Designing a nanobody against an ASCH domain-containing protein from Chloroflexota

A tryptophan at the end of a strand is the most distinctive feature of this site: a broad, greasy ring beside a mixture of charged residues and exposed strand backbone. It belongs to an ASCH domain-containing protein from an unclassified Chloroflexota bacterium, and the binder is a nanobody. Every structure and every ranking described here was computed; nothing was measured in a laboratory.

Target sequence: MAEAIVSPDGKLQITRHSIVYPTMGPKSVQGALKNLSTAPVSAEIVVEFYDEPGTPLGQSTGVFKDIAPGEIRLFDLWAERLPNMYEVESHKIISLRTIA
Starting nanobody, numbered sequentially along the chain: EVQLVESGGGLVQPGGSLRLSCAASGFTDSISGMAWFRQAPGKEREFVAESLRYGFTNYGASVVGRFTMSRDDSKNTVYLQMNSLRAEDTAVYYCAARSRYNSTGEYDYWGQGTLVTVSS

The two are predicted to dock like this:
Amino acid sequence: MAEAIVSPDGKLQITRHSIVYPTMGPKSVQGALKNLSTAPVSAEIVVEFYDEPGTPLGQSTGVFKDIAPGEIRLFDLWAERLPNMYEVESHKIISLRTIA
Amino acid sequence: EVQLVESGGGLVQPGGSLRLSCAASGFTDSISGMAWFRQAPGKEREFVAESLRYGFTNYGASVVGRFTMSRDDSKNTVYLQMNSLRAEDTAVYYCAARSRYNSTGEYDYWGQGTLVTVSS
């Protein structure tokens, strides 16, 4: 089970995330994002993709506006626009933050 | 282009049920996820449910346990089964879709909405 990721201000949590391996097409990272605070917040998630040796291949960014208190939103961040998208073998959530 | 058309709204008594449909047309192979939102008069738009390709379905806290989202891929249609309806469920319900080419969590395509009124 992947560790939960909490934003630096403690307001956002990614409760799960994984690479999805479609039969055809690019890989993506799916997961669940929760607003832990008592007010609406907006969020930015950045995922970095790596090849089999661990070389960074690029990043995808997700933006979620006005997530209600306690609300969970699903994200699906695609590798499709990366130059070497077929070499993707792993990922890391490199940023989770609140935004204005 | 993707076009979304909602149907199934209407007047229902408290405790009743309705099933909403959203038919997608156009470049539907580009869709990575679909969702339902609602907006009551004088209120902000509220998330209701979402479903991703190859993934999970998620519900807003106010509807979890009462609403069920499903899909029929052969018809490019998603459904929202609404049970145990309450007066506070009265709203215009919108279908939304996001493209596989959009790497953000925002929904790119929106329907015109279908009105649900829950009133005794």
């Amino acid at each position: 089970m992947a560790e939960a990721i909490v934003s630096p201000d403690g307001k956002l949590q990614i409760t799960r995330h994984s690479i999805v391996y479609p039969t055809m097409g690019p890989k993506s990272v799916q997961g669940a994002l929760k607003n832990l605070s008592t007010a609406p917040v907006s969020a930015e998630i950045v995922v970095e993709f790596y090849d089999e040796p661990g070389t960074p291949l690029g990043q995808s960014t997700g933006v979620f506006k006005d997530i209600a208190p306690g609300e969970i939103r699903l994200f699906d961040l695609w590798a499709e626009r990366l130059p070497n998208m077929y070499e993707v073998e792993s990922h890391k959530i490199i940023s989770l933050r609140t935004i204005a | 282009e993707v076009q979304l058309v909602e149907s199934g709204g209407g007047l229902v008594q408290p405790g009743g049920s309705l099933r909403l449909s959203c038919a997608a047309s156009g470049f539907t192979d580009s869709i990575s996820g679909m969702a339902w939102f609602r907006q009551a008069p004088g209120k902000e738009r509220e998330f209701v449910a979402e479903s991703l390709r190859y993934g999970f379905t998620n519900y807003g806290a106010s509807v979890v346990g009462r609403f069920t989202m499903s899909r029929d891929d052969s018809k490019n249609t998603v459904y929202l089964q609404m049970n145990s309806l309450r007066a506070e469920d009265t709203a215009v319900y919108y279908c939304a879709a996001r493209s596989r080419y959009n790497s953000t969590g925002e929904y790119d395509y929106w329907g015109q909405g279908t009105l649900v009124t829950v009133s005794s």

The tryptophan is the target's Trp78. In the starting model, the nanobody's Ser32 and Arg100 lay against it, while CDR2 covered the strand around the target's Leu74 and Glu50 paired its negative charge with the target's Arg73. This design was the first baseline.

The first variant combined two CDR3 swaps, asparagine 102 to glutamine and serine 103 to glutamate. Asn102 had no steady contact, and Ser103 only grazed the target's Thr61, Gly62 and Leu77. Predicted affinity was essentially unchanged, so the baseline stayed. Glu103 formed a backbone-to-backbone hydrogen bond with the target's Val63, but neither new side chain found a firm partner, which may be why little changed.

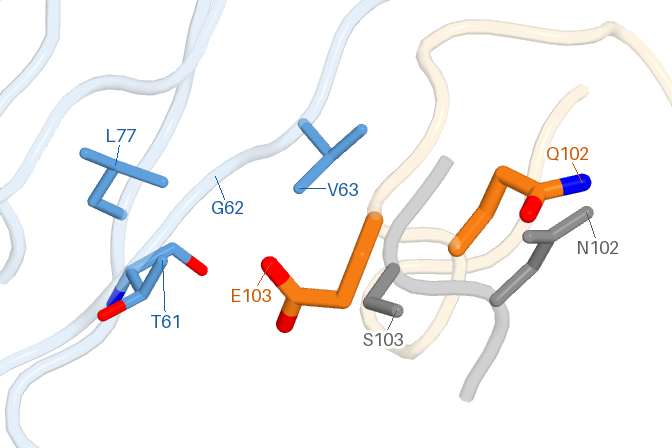
Serine 103 to glutamate and asparagine 102 to glutamine, with the old side chains gray, the new ones orange and the target's Thr61, Gly62, Val63 and Leu77 blue. The close-ups each come from a single predicted structure, whose polar contacts are dashed; the text follows the consensus of the predictions, so the two can differ.

Next came asparagine 58 to phenylalanine in CDR2 with serine 103 to glutamine. Asn58 packed against the target's Ile72 and Leu74, and its side chain hydrogen-bonded to the backbone of Ile72. This variant performed level with the baseline in silico and was not adopted. Phe58 kept the packing but lost the hydrogen bond; Gln103 bonded to the target's Ser60 and packed on Leu77. Meanwhile Glu50 lost its pairing with the target's Arg73, so gains and losses may have cancelled.

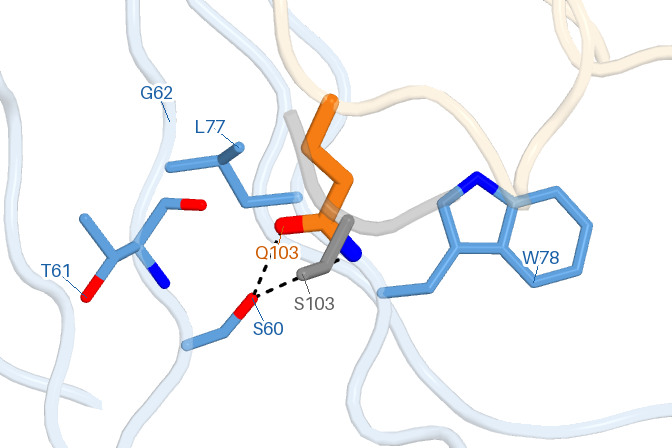
Serine 103 to glutamine, near the target's Ser60, Thr61, Gly62, Leu77 and Trp78.

A CDR2 pair followed: arginine 53 to valine and asparagine 58 to isoleucine. Arg53 used its backbone to hydrogen-bond with the target's Gln30, and Asn58 made the contacts just described. The variant underperformed the baseline in silico, and neither swap was kept. The model gave no reliable placement, so the new contacts are unknown. Losing Asn58's hydrogen bond is a weak explanation by itself, since Phe58 had lost it without a predicted cost.

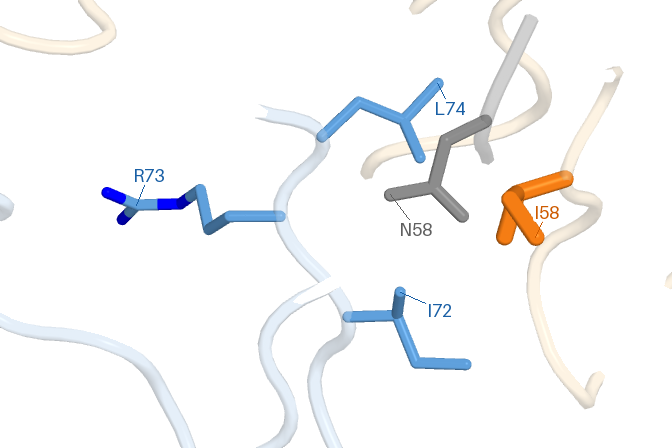
Asparagine 58 to isoleucine, facing the target's Ile72, Arg73 and Leu74.

Two other CDR2 positions were then changed, leucine 52 to tryptophan and phenylalanine 56 to glutamate. Leu52 packed on the target's Gln30, Leu74 and Asp76; Phe56 lay against Arg16 and Leu74. Together the swaps were predicted to impair binding, and the baseline stood. Again the pose was too uncertain to read. Placing a charge beside the target's nonpolar Leu74 is one plausible cost.

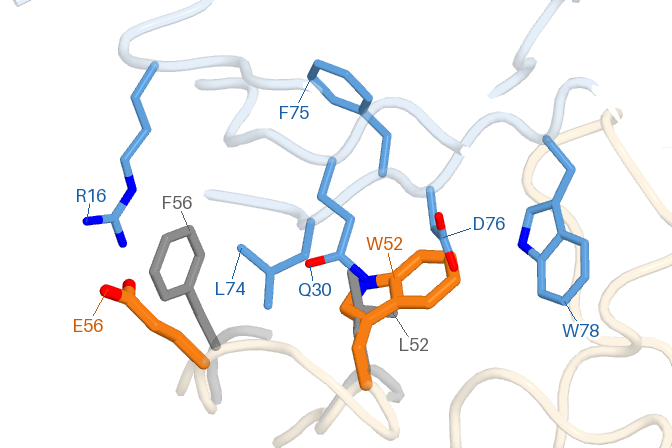
Leucine 52 to tryptophan and phenylalanine 56 to glutamate, around the target's Arg16, Gln30, Leu74, Phe75, Asp76 and Trp78.

In CDR3, tyrosine 101 to proline was paired with serine 103 to glycine. Tyr101 packed on the target's Glu80 and hydrogen-bonded through its backbone to Arg81, while Ser103 still made only glancing contacts. Predicted affinity held steady, and the baseline was retained. Pro101 merely brushed the target's Arg81, and Gly103 was similarly loose, suggesting that Tyr101's contacts had contributed little.

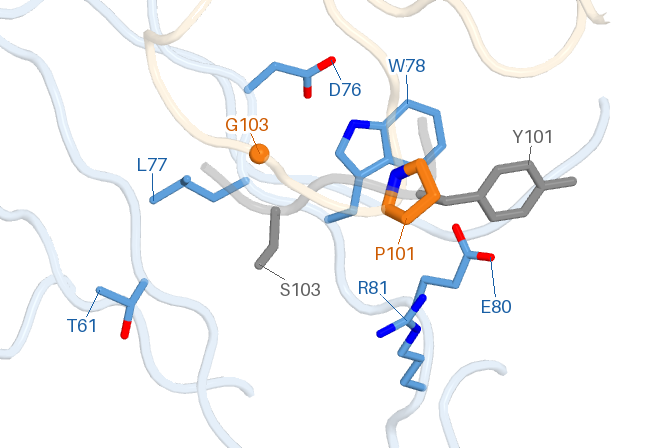
Serine 103 to glycine and tyrosine 101 to proline, near the target's Thr61, Asp76, Leu77, Trp78, Glu80 and Arg81.

The next variant joined serine 32 to glutamate in CDR1 with glutamate 50 to aspartate in CDR2. Ser32 rested on the target's Trp78; Glu50 paired with Arg73, packed on Leu74 and hydrogen-bonded to its backbone. Predicted affinity decreased, so both swaps were dropped. No trustworthy pose emerged. Aspartate keeps the charge but is shorter and may not have reached Arg73 as well, although the Gln103 variant had lost that pairing harmlessly.

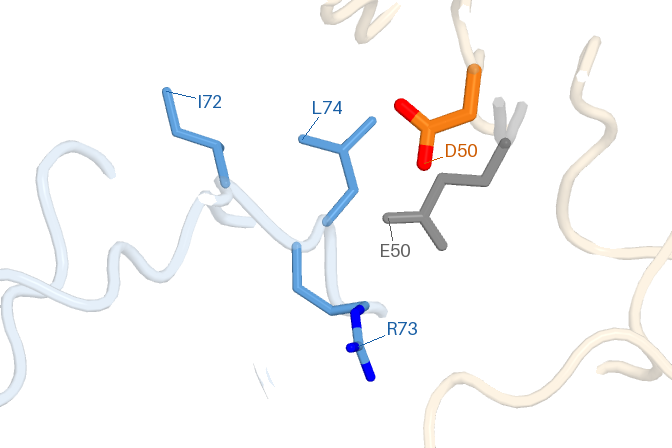
Glutamate 50 to aspartate, opposite the target's Ile72, Arg73 and Leu74.

Phenylalanine 56 to methionine was then tried with tyrosine 101 to serine. Phe56 packed on the target's Arg16 and Leu74, and Tyr101 touched Glu80 and Arg81. This variant outperformed the baseline in silico and replaced it. Met56 reached the target's Arg16, Gln30, Gly31 and Leu74, whereas Ser101 only skimmed Glu80. A long, flexible, nonpolar side chain may suit this patch, though the pair was not separated.

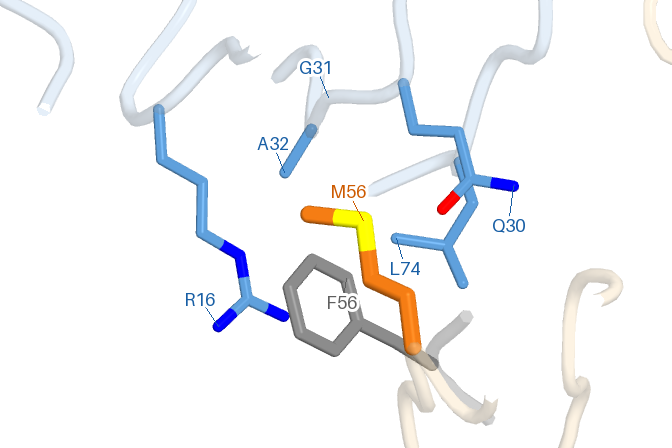
Phenylalanine 56 to methionine, beside the target's Arg16, Gln30, Gly31, Ala32 and Leu74.

On that baseline, leucine 52 to valine was combined with glycine 105 to glutamate. Leu52 packed on the target's Gln30, Leu74 and Asp76, and Gly105 grazed Val63, Phe64 and Arg73. Predicted affinity increased by a large margin, and both swaps were carried forward. Val52 touched only the target's Asp76, and Glu105 had no steady partner. The whole pose shifted, however: Phe47 and Asn58 now packed on the target's Arg73. The benefit may therefore have come through the new placement rather than direct contacts.

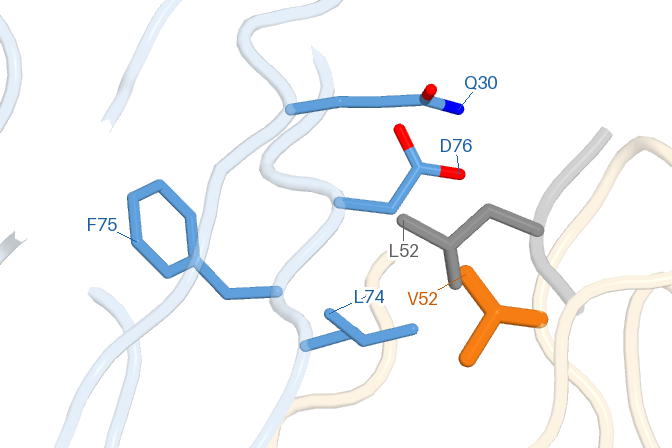
Leucine 52 to valine, near the target's Gln30, Leu74, Phe75 and Asp76.

The following swaps were tyrosine 59 to arginine and serine 103 to glycine. Tyr59 barely met the target's Glu71, but in the shifted pose Ser103 packed on Gly62, and its side chain hydrogen-bonded to the backbone of Val63. Binding was predicted to be strongly impaired, and the baseline did not move. Arg59 still only brushed Glu71, and Gly103 kept just a backbone-to-backbone bond with Val63. Glycine has no side chain to replace serine's hydrogen bond, a likely part of the loss.

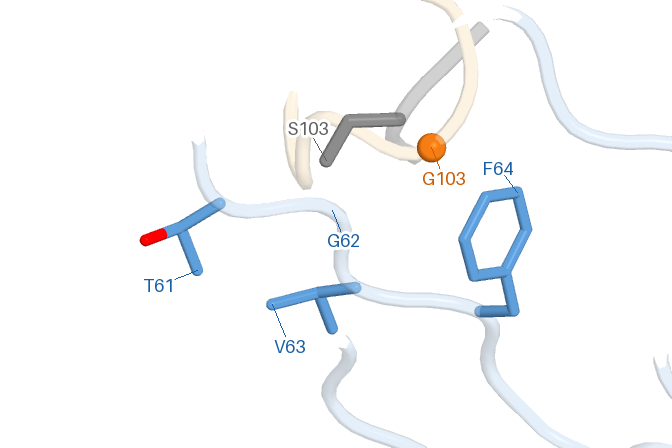
Serine 103 to glycine, against the target's Thr61, Gly62, Val63 and Phe64.

Serine 32 to arginine came with arginine 53 to phenylalanine. Ser32 packed on the target's Trp78; Arg53 now formed a salt bridge with Asp76, hydrogen-bonded to Ser28 and packed on Pro22 and Trp78. The variant underperformed in silico and was set aside. Arg32 took over the pairing with the target's Asp76 and gained several contacts, while Phe53 packed on Gln30. Since the charge pairing was recovered, the contacts do not clearly explain the decline.

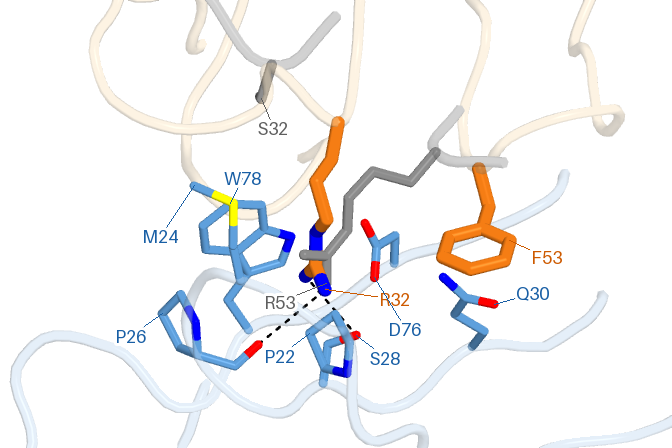
Arginine 53 to phenylalanine and serine 32 to arginine, around the target's Pro22, Met24, Pro26, Ser28, Gln30, Asp76 and Trp78.

Methionine 56 to threonine was paired with asparagine 102 to threonine. Met56 packed on the target's Leu74. Asn102, idle in the starting pose, now packed on Phe75, hydrogen-bonded through its side chain to the backbone of Leu74 and Asp76, and formed a backbone-to-backbone bond with Asp76. Predicted affinity fell sharply, leaving the baseline in place. The new pose was unreliable, but threonine lacks asparagine's amide, which may have cost those side-chain bonds.

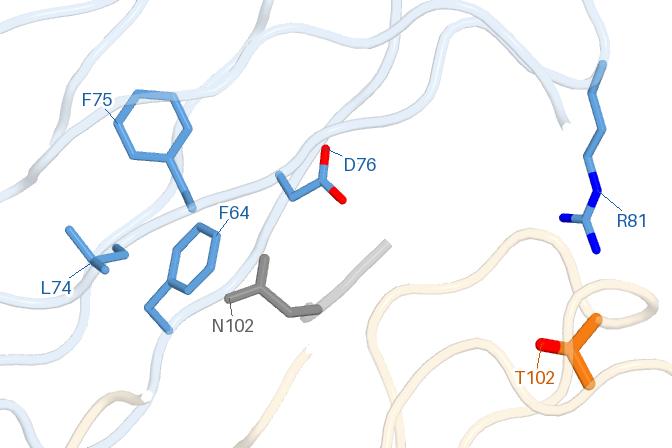
Asparagine 102 to threonine, by the target's Phe64, Leu74, Phe75, Asp76 and Arg81.

The same positions were changed again, methionine 56 to phenylalanine and asparagine 102 to serine, with the same contacts at stake. This variant also underperformed heavily in silico and was not kept. No dependable contacts could be read. Serine, like threonine, lacks the amide, so the same inference fits, but the swap at position 56 may have contributed.

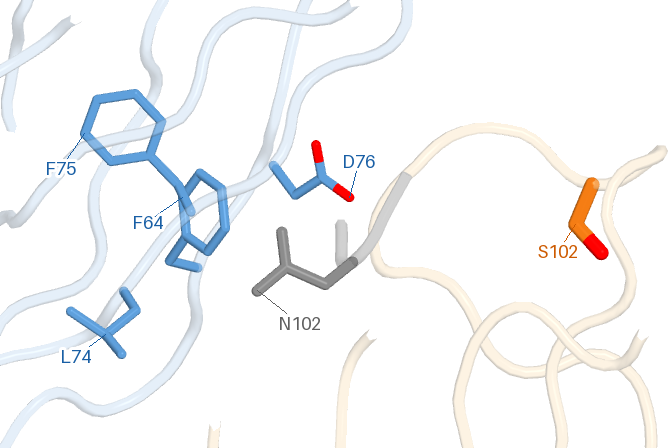
Asparagine 102 to serine, by the target's Phe64, Leu74, Phe75 and Asp76.

Valine 52 to phenylalanine then joined serine 101 to aspartate. Val52 packed on the target's Asp76; Ser101 packed on Leu77 and used its side chain to hydrogen-bond with the backbone of Trp78. The pair was predicted to impair binding severely, so the baseline remained. The pose was again unclear. Phenylalanine's bulk and aspartate's charge are both possible culprits.

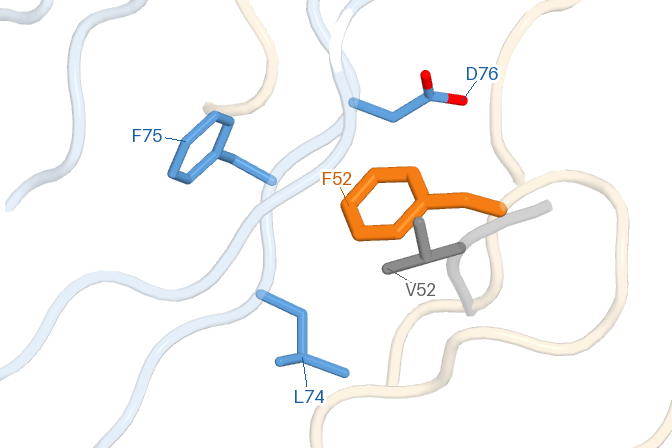
Valine 52 to phenylalanine, near the target's Leu74, Phe75 and Asp76.

Valine 52 to tyrosine was tested with threonine 104 to valine. Val52 met the target's Asp76, and Thr104 packed on Lys65, with side-chain hydrogen bonds to the backbone of Val63 and Lys65 and a backbone-to-backbone bond with Val63. Predicted affinity dropped steeply, and neither swap survived. Tyr52 packed on the target's Leu74 and Asp76, but Val104 only grazed Val63 and Lys65. Valine has no hydroxyl to preserve the side-chain bonds, a plausible reason for part of the drop.

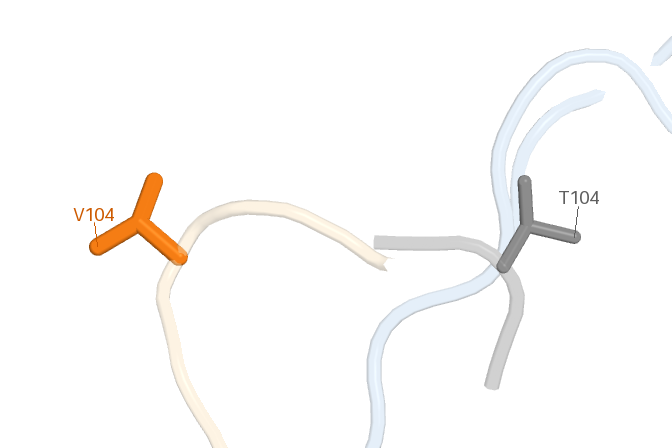
Threonine 104 to valine, where no target residue lies close enough to be drawn.

Arginine 100 to methionine accompanied threonine 104 to leucine. Arg100 formed a salt bridge with the target's Glu80 and packed on Glu80 and Arg81, despite sharing Arg81's positive charge; Thr104 held the contacts above. The variant was far weaker than the baseline in silico and was rejected. Its pose could not be trusted. Methionine cannot pair with Glu80, nor can leucine make threonine's side-chain hydrogen bonds, so either loss may matter.

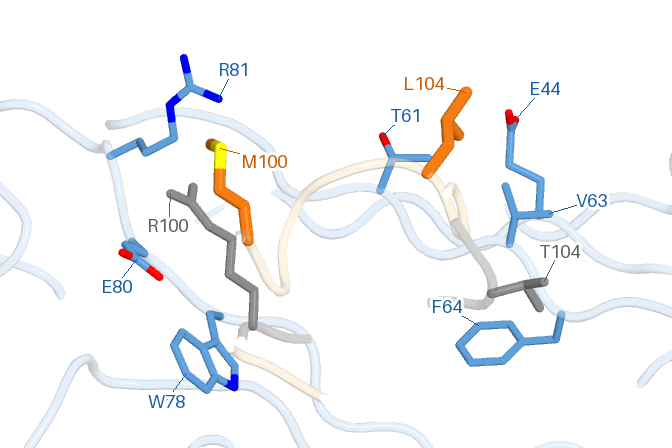
Arginine 100 to methionine and threonine 104 to leucine, near the target's Glu44, Thr61, Val63, Phe64, Trp78, Glu80 and Arg81.

Tyrosine 54 to alanine was combined with threonine 104 to serine. Tyr54 packed on the target's Pro22, and Thr104 bonded to Val63 and Lys65. The pair was predicted to improve binding and became the baseline. Ala54 had no steady contact; Ser104 kept both its side-chain and backbone bonds to the target's Val63 but lost those to Lys65. Serine's hydroxyl explains what was preserved, not why the ranking rose.

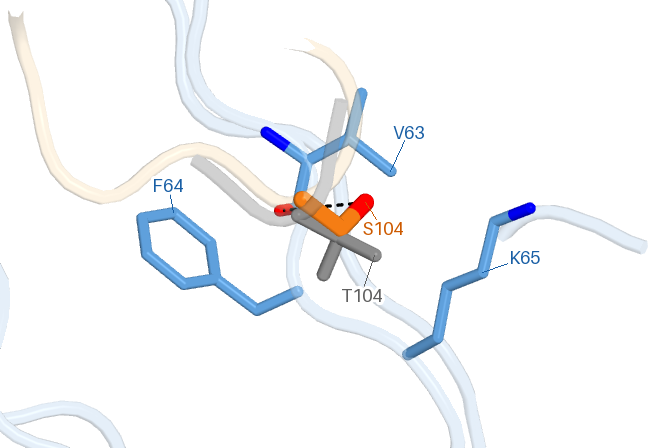
Threonine 104 to serine, beside the target's Val63, Phe64 and Lys65.

That last variant was the overall best, with a large predicted gain over the start and a moderately confident modelled interface. It carried valine 52, alanine 54, methionine 56, serine 101, serine 104 and glutamate 105.

Final nanobody: EVQLVESGGGLVQPGGSLRLSCAASGFTDSISGMAWFRQAPGKEREFVAESVRAGMTNYGASVVGRFTMSRDDSKNTVYLQMNSLRAEDTAVYYCAARSRSNSSEEYDYWGQGTLVTVSS

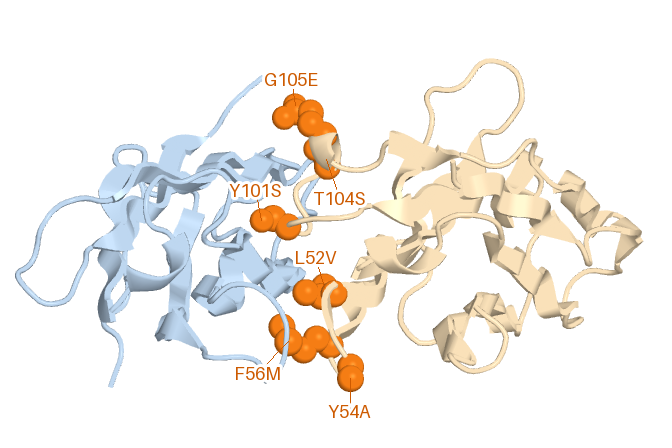
The whole final complex, with the target pale blue, the nanobody pale orange and the side chains that differ from the start shown as orange spheres.

For this target, the predictions favor a CDR3 that follows the exposed strand backbone with small polar side chains: Ser101 at Trp78, Asn102 at Leu74 and Asp76, and Ser103 and Ser104 at Val63. Around them, they favor matched charges: the nanobody's Arg53 with the target's Asp76, Arg100 with Glu80, and Glu106 with Arg81. In CDR2 they favor compact, nonpolar valine at 52, long, nonpolar methionine at 56, and asparagine at 58, which packs on the target's Arg73 and Leu74. Aromatic residues at 52, nonpolar ones at 104, and threonine or serine at 102 all appeared in variants predicted to be weaker, as did either charge at 32, where serine rests on Trp78. Because the swaps came in pairs, these are leanings rather than isolated effects. Position 103 adds a caution: glycine seemed harmless there before the pose shifted, but belonged to a much weaker pair afterward, so a residue's value should be judged again whenever the pose changes.